Target sequence (DUF3168 domain-containing protein): MKYPDQEIHDEIYKIVSQLGYRVFTFLPKEGTKYPFIVIGDTHLLPTATKSFLIGEVALNIHVWSDMTSRKKVSDIIHSLLHSFSKIRRIDERQWSMKLGSDSQIIKDNSTDEQLYHGIISVNFKFIG

Starting minibinder sequence: GNGNSAGYFSDEFIAMIRRKIAILEERLAKFQAEGDTKKAERAREALEKYTQLLEKALRKNRQ

The 63-residue binder set an N-terminal loop and two helices against a site made of target strands and loops. The strands presented Asn60, His62, Trp64, Ile106, Asp108, His117 and Ile119, beside a polar loop running from Asn109 to Asp112. All structures and outcomes described here were predicted computationally, and none was measured. Every mutation was made in the binder, and each variant was built on and compared with the running best.

## Variant 1: Lys20 to Leu

In helix 1, Lys20 lay against target Trp64, formed a salt bridge with Asp108 and hydrogen-bonded to Ser110. Its mutation to Leu was computed to be favorable and was carried forward. Leu20 kept the Trp64 contact, and the binder shifted so that its Arg27 took over both polar bonds. A nonpolar side chain probably suited the indole ring, with little cost once arginine served the polar partners.

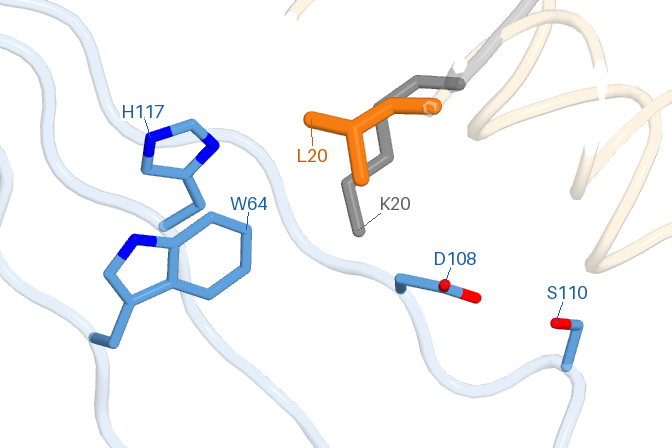
Lys20 to Leu (old side chain gray, new orange), with target Trp64, Asp108, Ser110 and His117 in blue. Here and below, any dashes link polar atoms that lie close in one sampled model; the description keeps to bonds found in a majority of the models.

## Variant 2: Ala43 to Gln

Ala43, in helix 2, only grazed target Ser110. Gln was computed to be unfavorable and was dropped. It hydrogen-bonded to the Ser110 backbone, but the binder moved and its Arg27 lost the salt bridge to target Asp108. Making room for the longer side chain may have cost more than the bond returned.

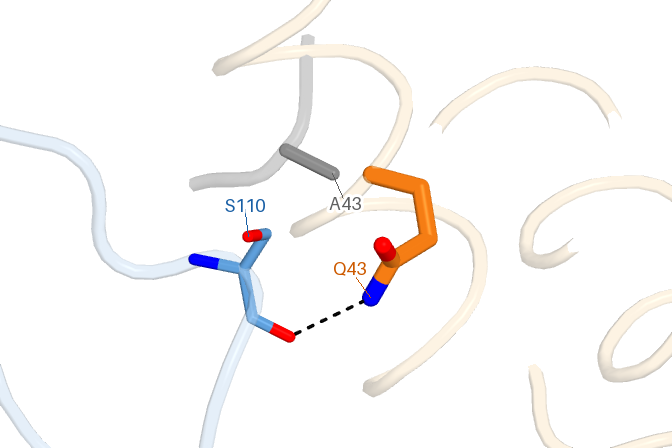
Ala43 to Gln, beside target Ser110.

## Variant 3: Tyr50 to Ile

Tyr50, in helix 2, rested on target Ile106 and His117 and hydrogen-bonded to the histidine. The computed effect of Ile was strongly unfavorable. In a shifted pose, Ile50 touched target His117 and Ile119 but lacked the hydrogen bond and the Ile106 contact, suggesting that tyrosine's reach and hydroxyl mattered.

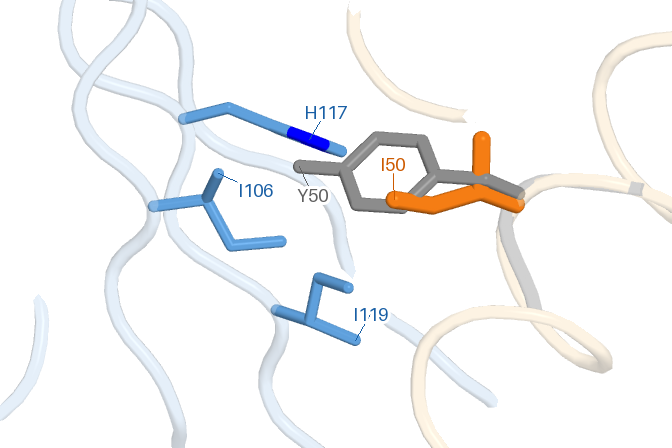
Tyr50 to Ile, with the old binder superposed on the new pose, near target Ile106, His117 and Ile119.

## Variant 4: Phe9 to Tyr

The loop residue Phe9 leaned on target Asn60. Tyr was computed to be neutral, so Phe stayed. Tyr9 preserved the contact and added a hydrogen bond to target Ser121, which perhaps only replaced bonds to water.

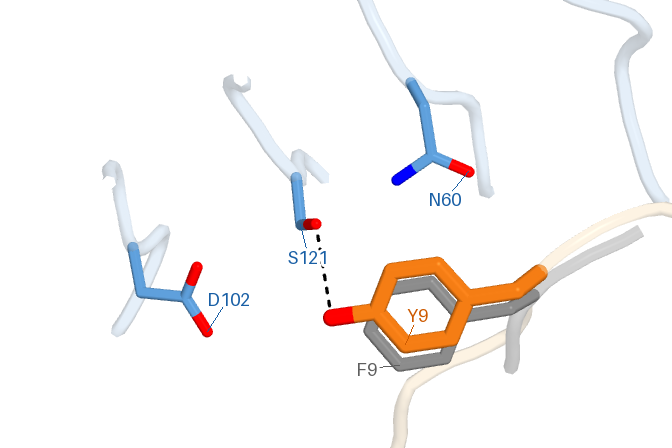
Phe9 to Tyr, with target Asn60, Asp102 and Ser121.

## Variant 5: Lys56 to Tyr

Lys56, in helix 2, formed a salt bridge with target Asp102. Mutation to Tyr left the prediction essentially unchanged and was not kept. Tyr56 scarcely reached Asp102, so the bridge apparently contributed little.

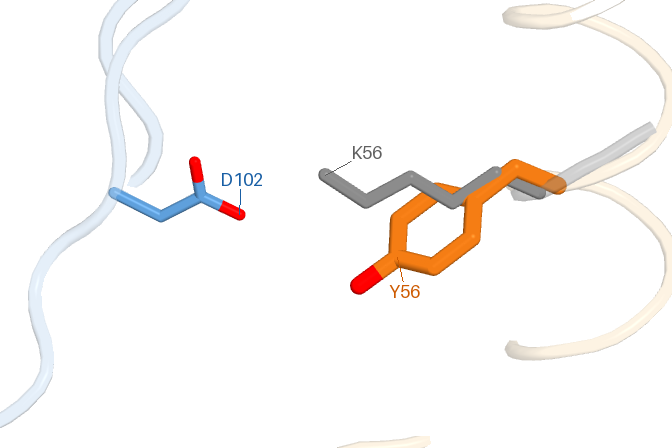
Lys56 to Tyr, beside target Asp102.

## Variant 6: Phe13 to Glu

Phe13, in helix 1, covered target Asn60, His62 and Ile119. Glu was computed to be favorable and joined Leu20 in the running best. Glu13 lay against His62 and hydrogen-bonded to it, while binder Tyr8 gained a backbone hydrogen bond to target Asn60. This partly polar patch may suit a carboxylate better than a bulky ring.

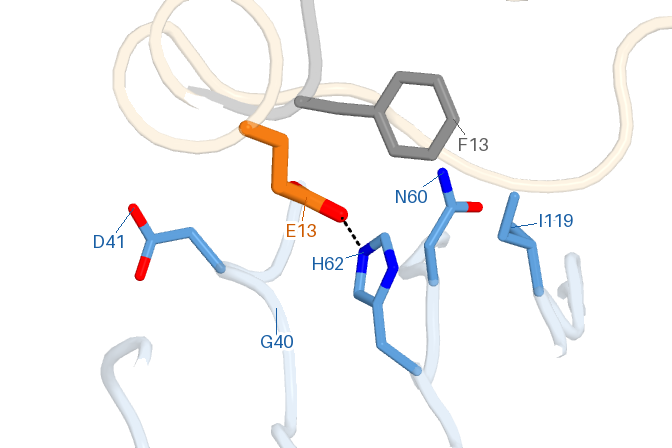
Phe13 to Glu, with target Asp41, Asn60, His62 and Ile119.

## Variant 7: Glu12 to Arg

Glu12, in helix 1, sat near the like charge of target Asp41. Reversing the charge with Arg was computed to be neutral, and Glu remained. Arg12 formed a salt bridge with Asp41 and a hydrogen bond to the target Thr25 backbone. These contacts did not explain the absence of a gain.

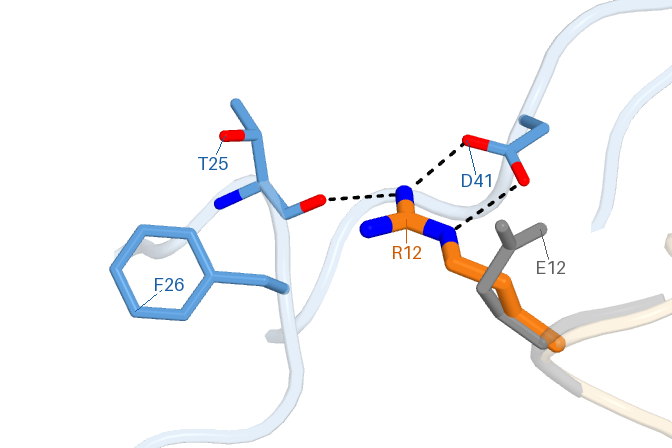
Glu12 to Arg, with target Thr25, Phe26 and Asp41.

## Variant 8: Lys49 to Asp

Lys49, in helix 2, lay along target Ile106. An unfavorable outcome was computed for Asp. Asp49 still touched Ile106, but binder Leu20 parted from target Trp64, and binder Arg27 lost its bonds to Asp108 and Ser110. Lysine's methylene chain was probably a better neighbor for isoleucine than a short, charged side chain.

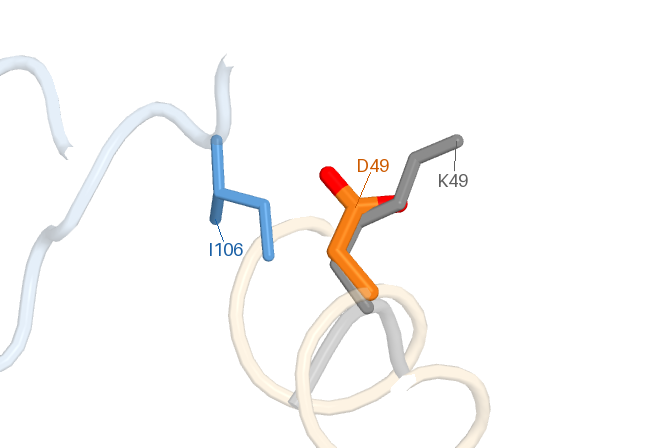
Lys49 to Asp, beside target Ile106.

## Variant 9: Arg62 to Ala

Arg62, at the end of helix 2, had no consistent target contact. Trimming it to Ala made no appreciable computed difference and was not retained. Ala62 also had no partner, as expected outside the interface.

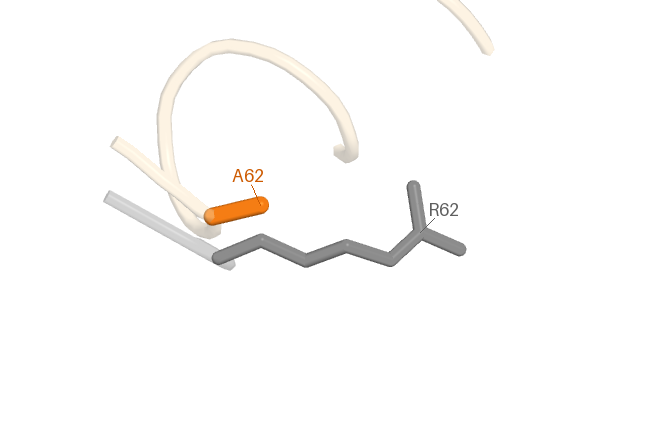
Arg62 to Ala, with no target residue near enough to draw.

## Variant 10: Glu13 to Trp

Glu13 touched and hydrogen-bonded to target His62. Trp in its place was computed to be strongly unfavorable. Trp13 also bonded to His62 and reached target Asn60, while binder Leu53 lost contact with target Ile106. Since both Phe and Trp fared worse than Glu, size or charge probably mattered beyond the hydrogen bond itself.

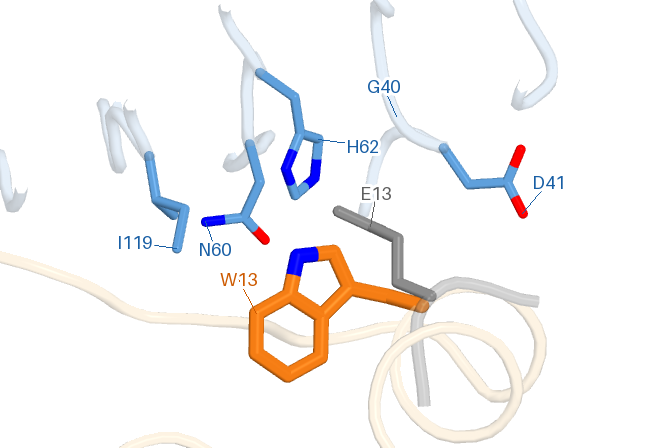
Glu13 to Trp, with target Asp41, Asn60, His62 and Ile119.

## Variant 11: Tyr50 to Leu

Tyr50, which spanned target Ile106 and His117, was mutated to Leu. The computed result was strongly unfavorable. Leu50 merely brushed Ile106 and no longer engaged His117. As with Ile, hydrophobicity alone seemed unable to replace the long, hydrogen-bonding aromatic side chain.

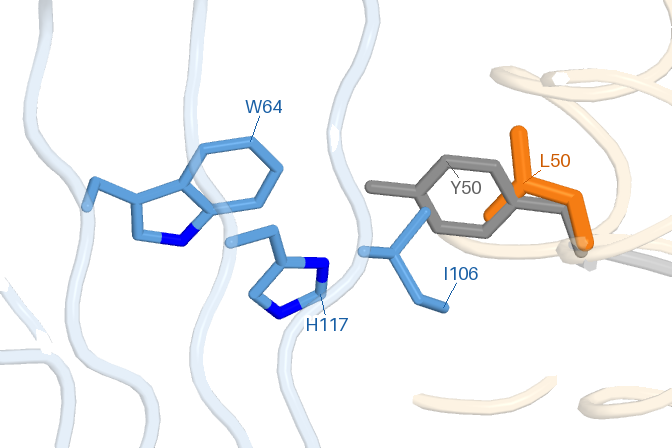
Tyr50 to Leu, with target Trp64, Ile106 and His117.

## Variant 12: Ala43 to Trp

Ala43 had only a glancing contact with target Ser110. Introducing Trp was computed to be highly unfavorable. Trp43 lay on target Asn109 and bonded to its backbone, but binder Leu20 left target Trp64 and binder Arg27 lost its bridge to Asp108. The large ring probably disturbed the fit around the target loop.

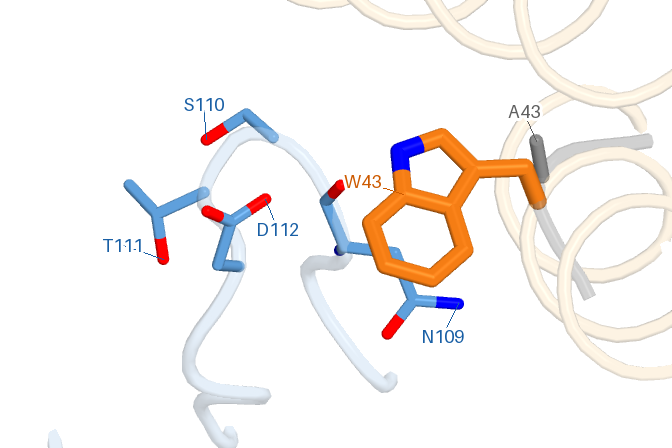
Ala43 to Trp, with target Asn109, Ser110, Thr111 and Asp112.

## Variant 13: Ala43 to Leu

The same Ala43, just within reach of target Ser110, was mutated to Leu. This too was computed to be strongly unfavorable. Leu43 met target Asn109, and the same interactions of binder Leu20 and Arg27 were lost. Polar, aromatic and aliphatic replacements had all fared worse, suggesting a limit on size.

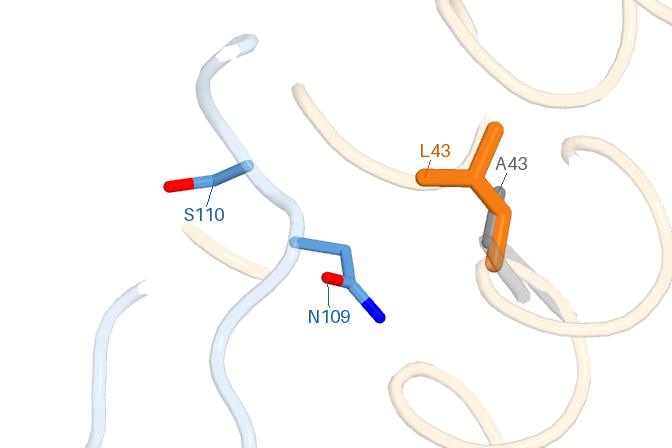
Ala43 to Leu, with target Asn109 and Ser110.

## Variant 14: Glu12 to His

Glu12, still close to target Asp41, was replaced with His. The mutation was computed to be neutral and was not adopted. His12 hardly touched Asp41, although binder Ser10 gained a hydrogen bond to it. Together with Arg12, this suggested that the charge repulsion cost little.

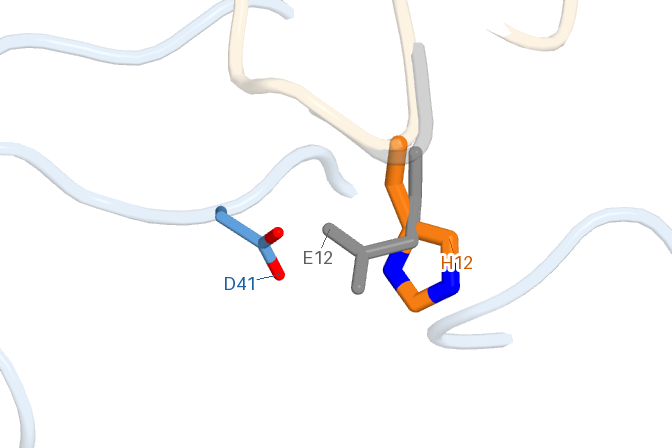
Glu12 to His, beside target Asp41.

## Variant 15: Lys39 to Arg

Lys39, in helix 2, paired with target Asp112. The Arg variant was computed to be level with the running best, which stood. Arg39 kept the salt bridge, so either cation appeared to serve.

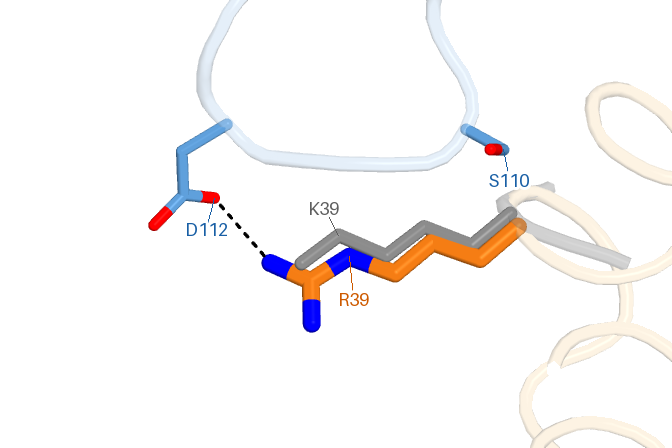
Lys39 to Arg, with target Ser110 and Asp112.

## Variant 16: Arg42 to Thr

Arg42, in helix 2, rested against target Asn109 and Ser110. Thr had a neutral computed effect and was not kept. Thr42 touched target Lys107 and Asn109. Binder Arg27 traded its bonds to target Asp108 and Ser110 for one to the Asn109 backbone, and binder Ile23 and Leu24 reached Ser110. The gains and losses may have balanced.

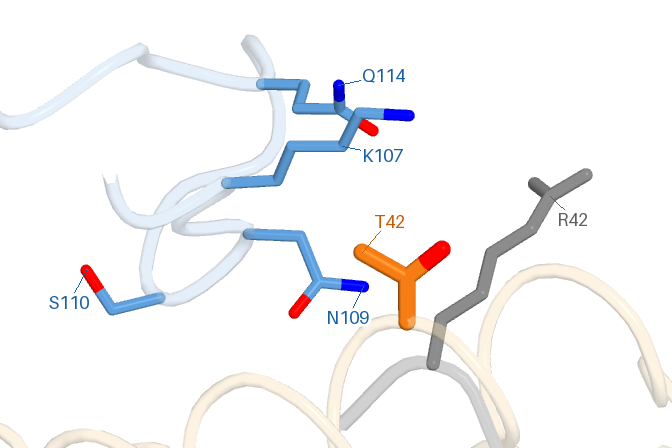
Arg42 to Thr, with target Lys107, Asn109, Ser110 and Gln114.

## Variant 17: Asn2 to Gln

Asn2, in the N-terminal loop, had no stable partner on the target. Gln was computed to be neutral and was left out. It found no partner either, probably lying too far from the site.

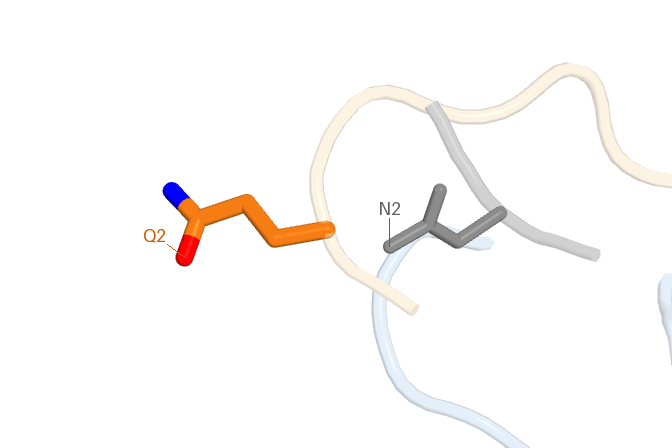
Asn2 to Gln, with the old binder superposed on the new pose and no target residue close enough to draw.

## Variant 18: Lys30 to Arg

Lys30, in helix 1, made no lasting target contact. With Arg, the computed outcome was about the same, and Lys remained. Arg30 likewise stayed off the target, which likely explained the tolerance.

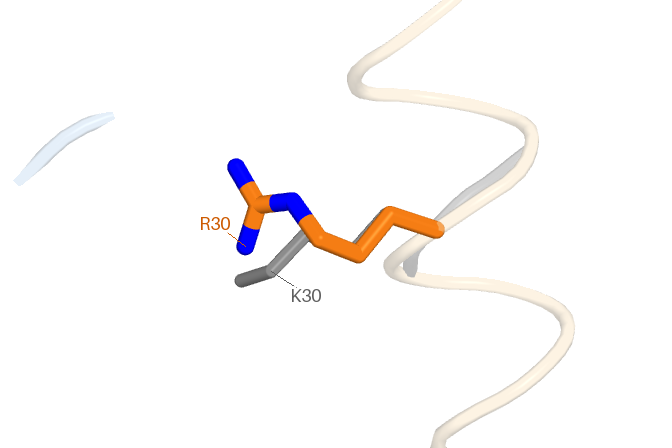
Lys30 to Arg, with no target residue in drawing range.

## The overall best design

The overall best was variant 6, carrying Lys20 to Leu and Phe13 to Glu. It was computed to be far more favorable than the start, and its interface was predicted with confidence.

Final sequence: GNGNSAGYFSDEEIAMIRRLIAILEERLAKFQAEGDTKKAERAREALEKYTQLLEKALRKNRQ

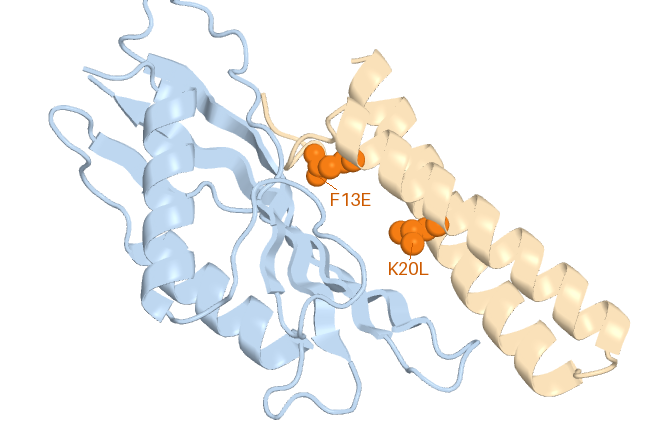
The final complex, with the target pale blue, the binder pale orange and the side chains of binder Glu13 and Leu20 as orange spheres.

Against the target strands, the predictions favored three binder side chains: a nonpolar Leu20 on Trp64, a polar Glu13 bonded to His62, and an aromatic Tyr50 that reached Ile106 while hydrogen-bonding to His117. They also favored a small Ala43 beside the target's Asn109 and Ser110, and the long Lys49 over Asp beside Ile106. Binder Arg27 linked target Asp108 and Ser110 in the best design, although one neutral variant did without those bonds.

Binder positions 2, 9, 12, 30, 39, 42, 56 and 62 tolerated the mutations tried, and an added hydrogen bond or salt bridge did not by itself ensure a predicted gain. The predictions argued against aromatic bulk at binder position 13, larger side chains at 43, a short acidic residue at 49 and aliphatic replacements for Tyr50.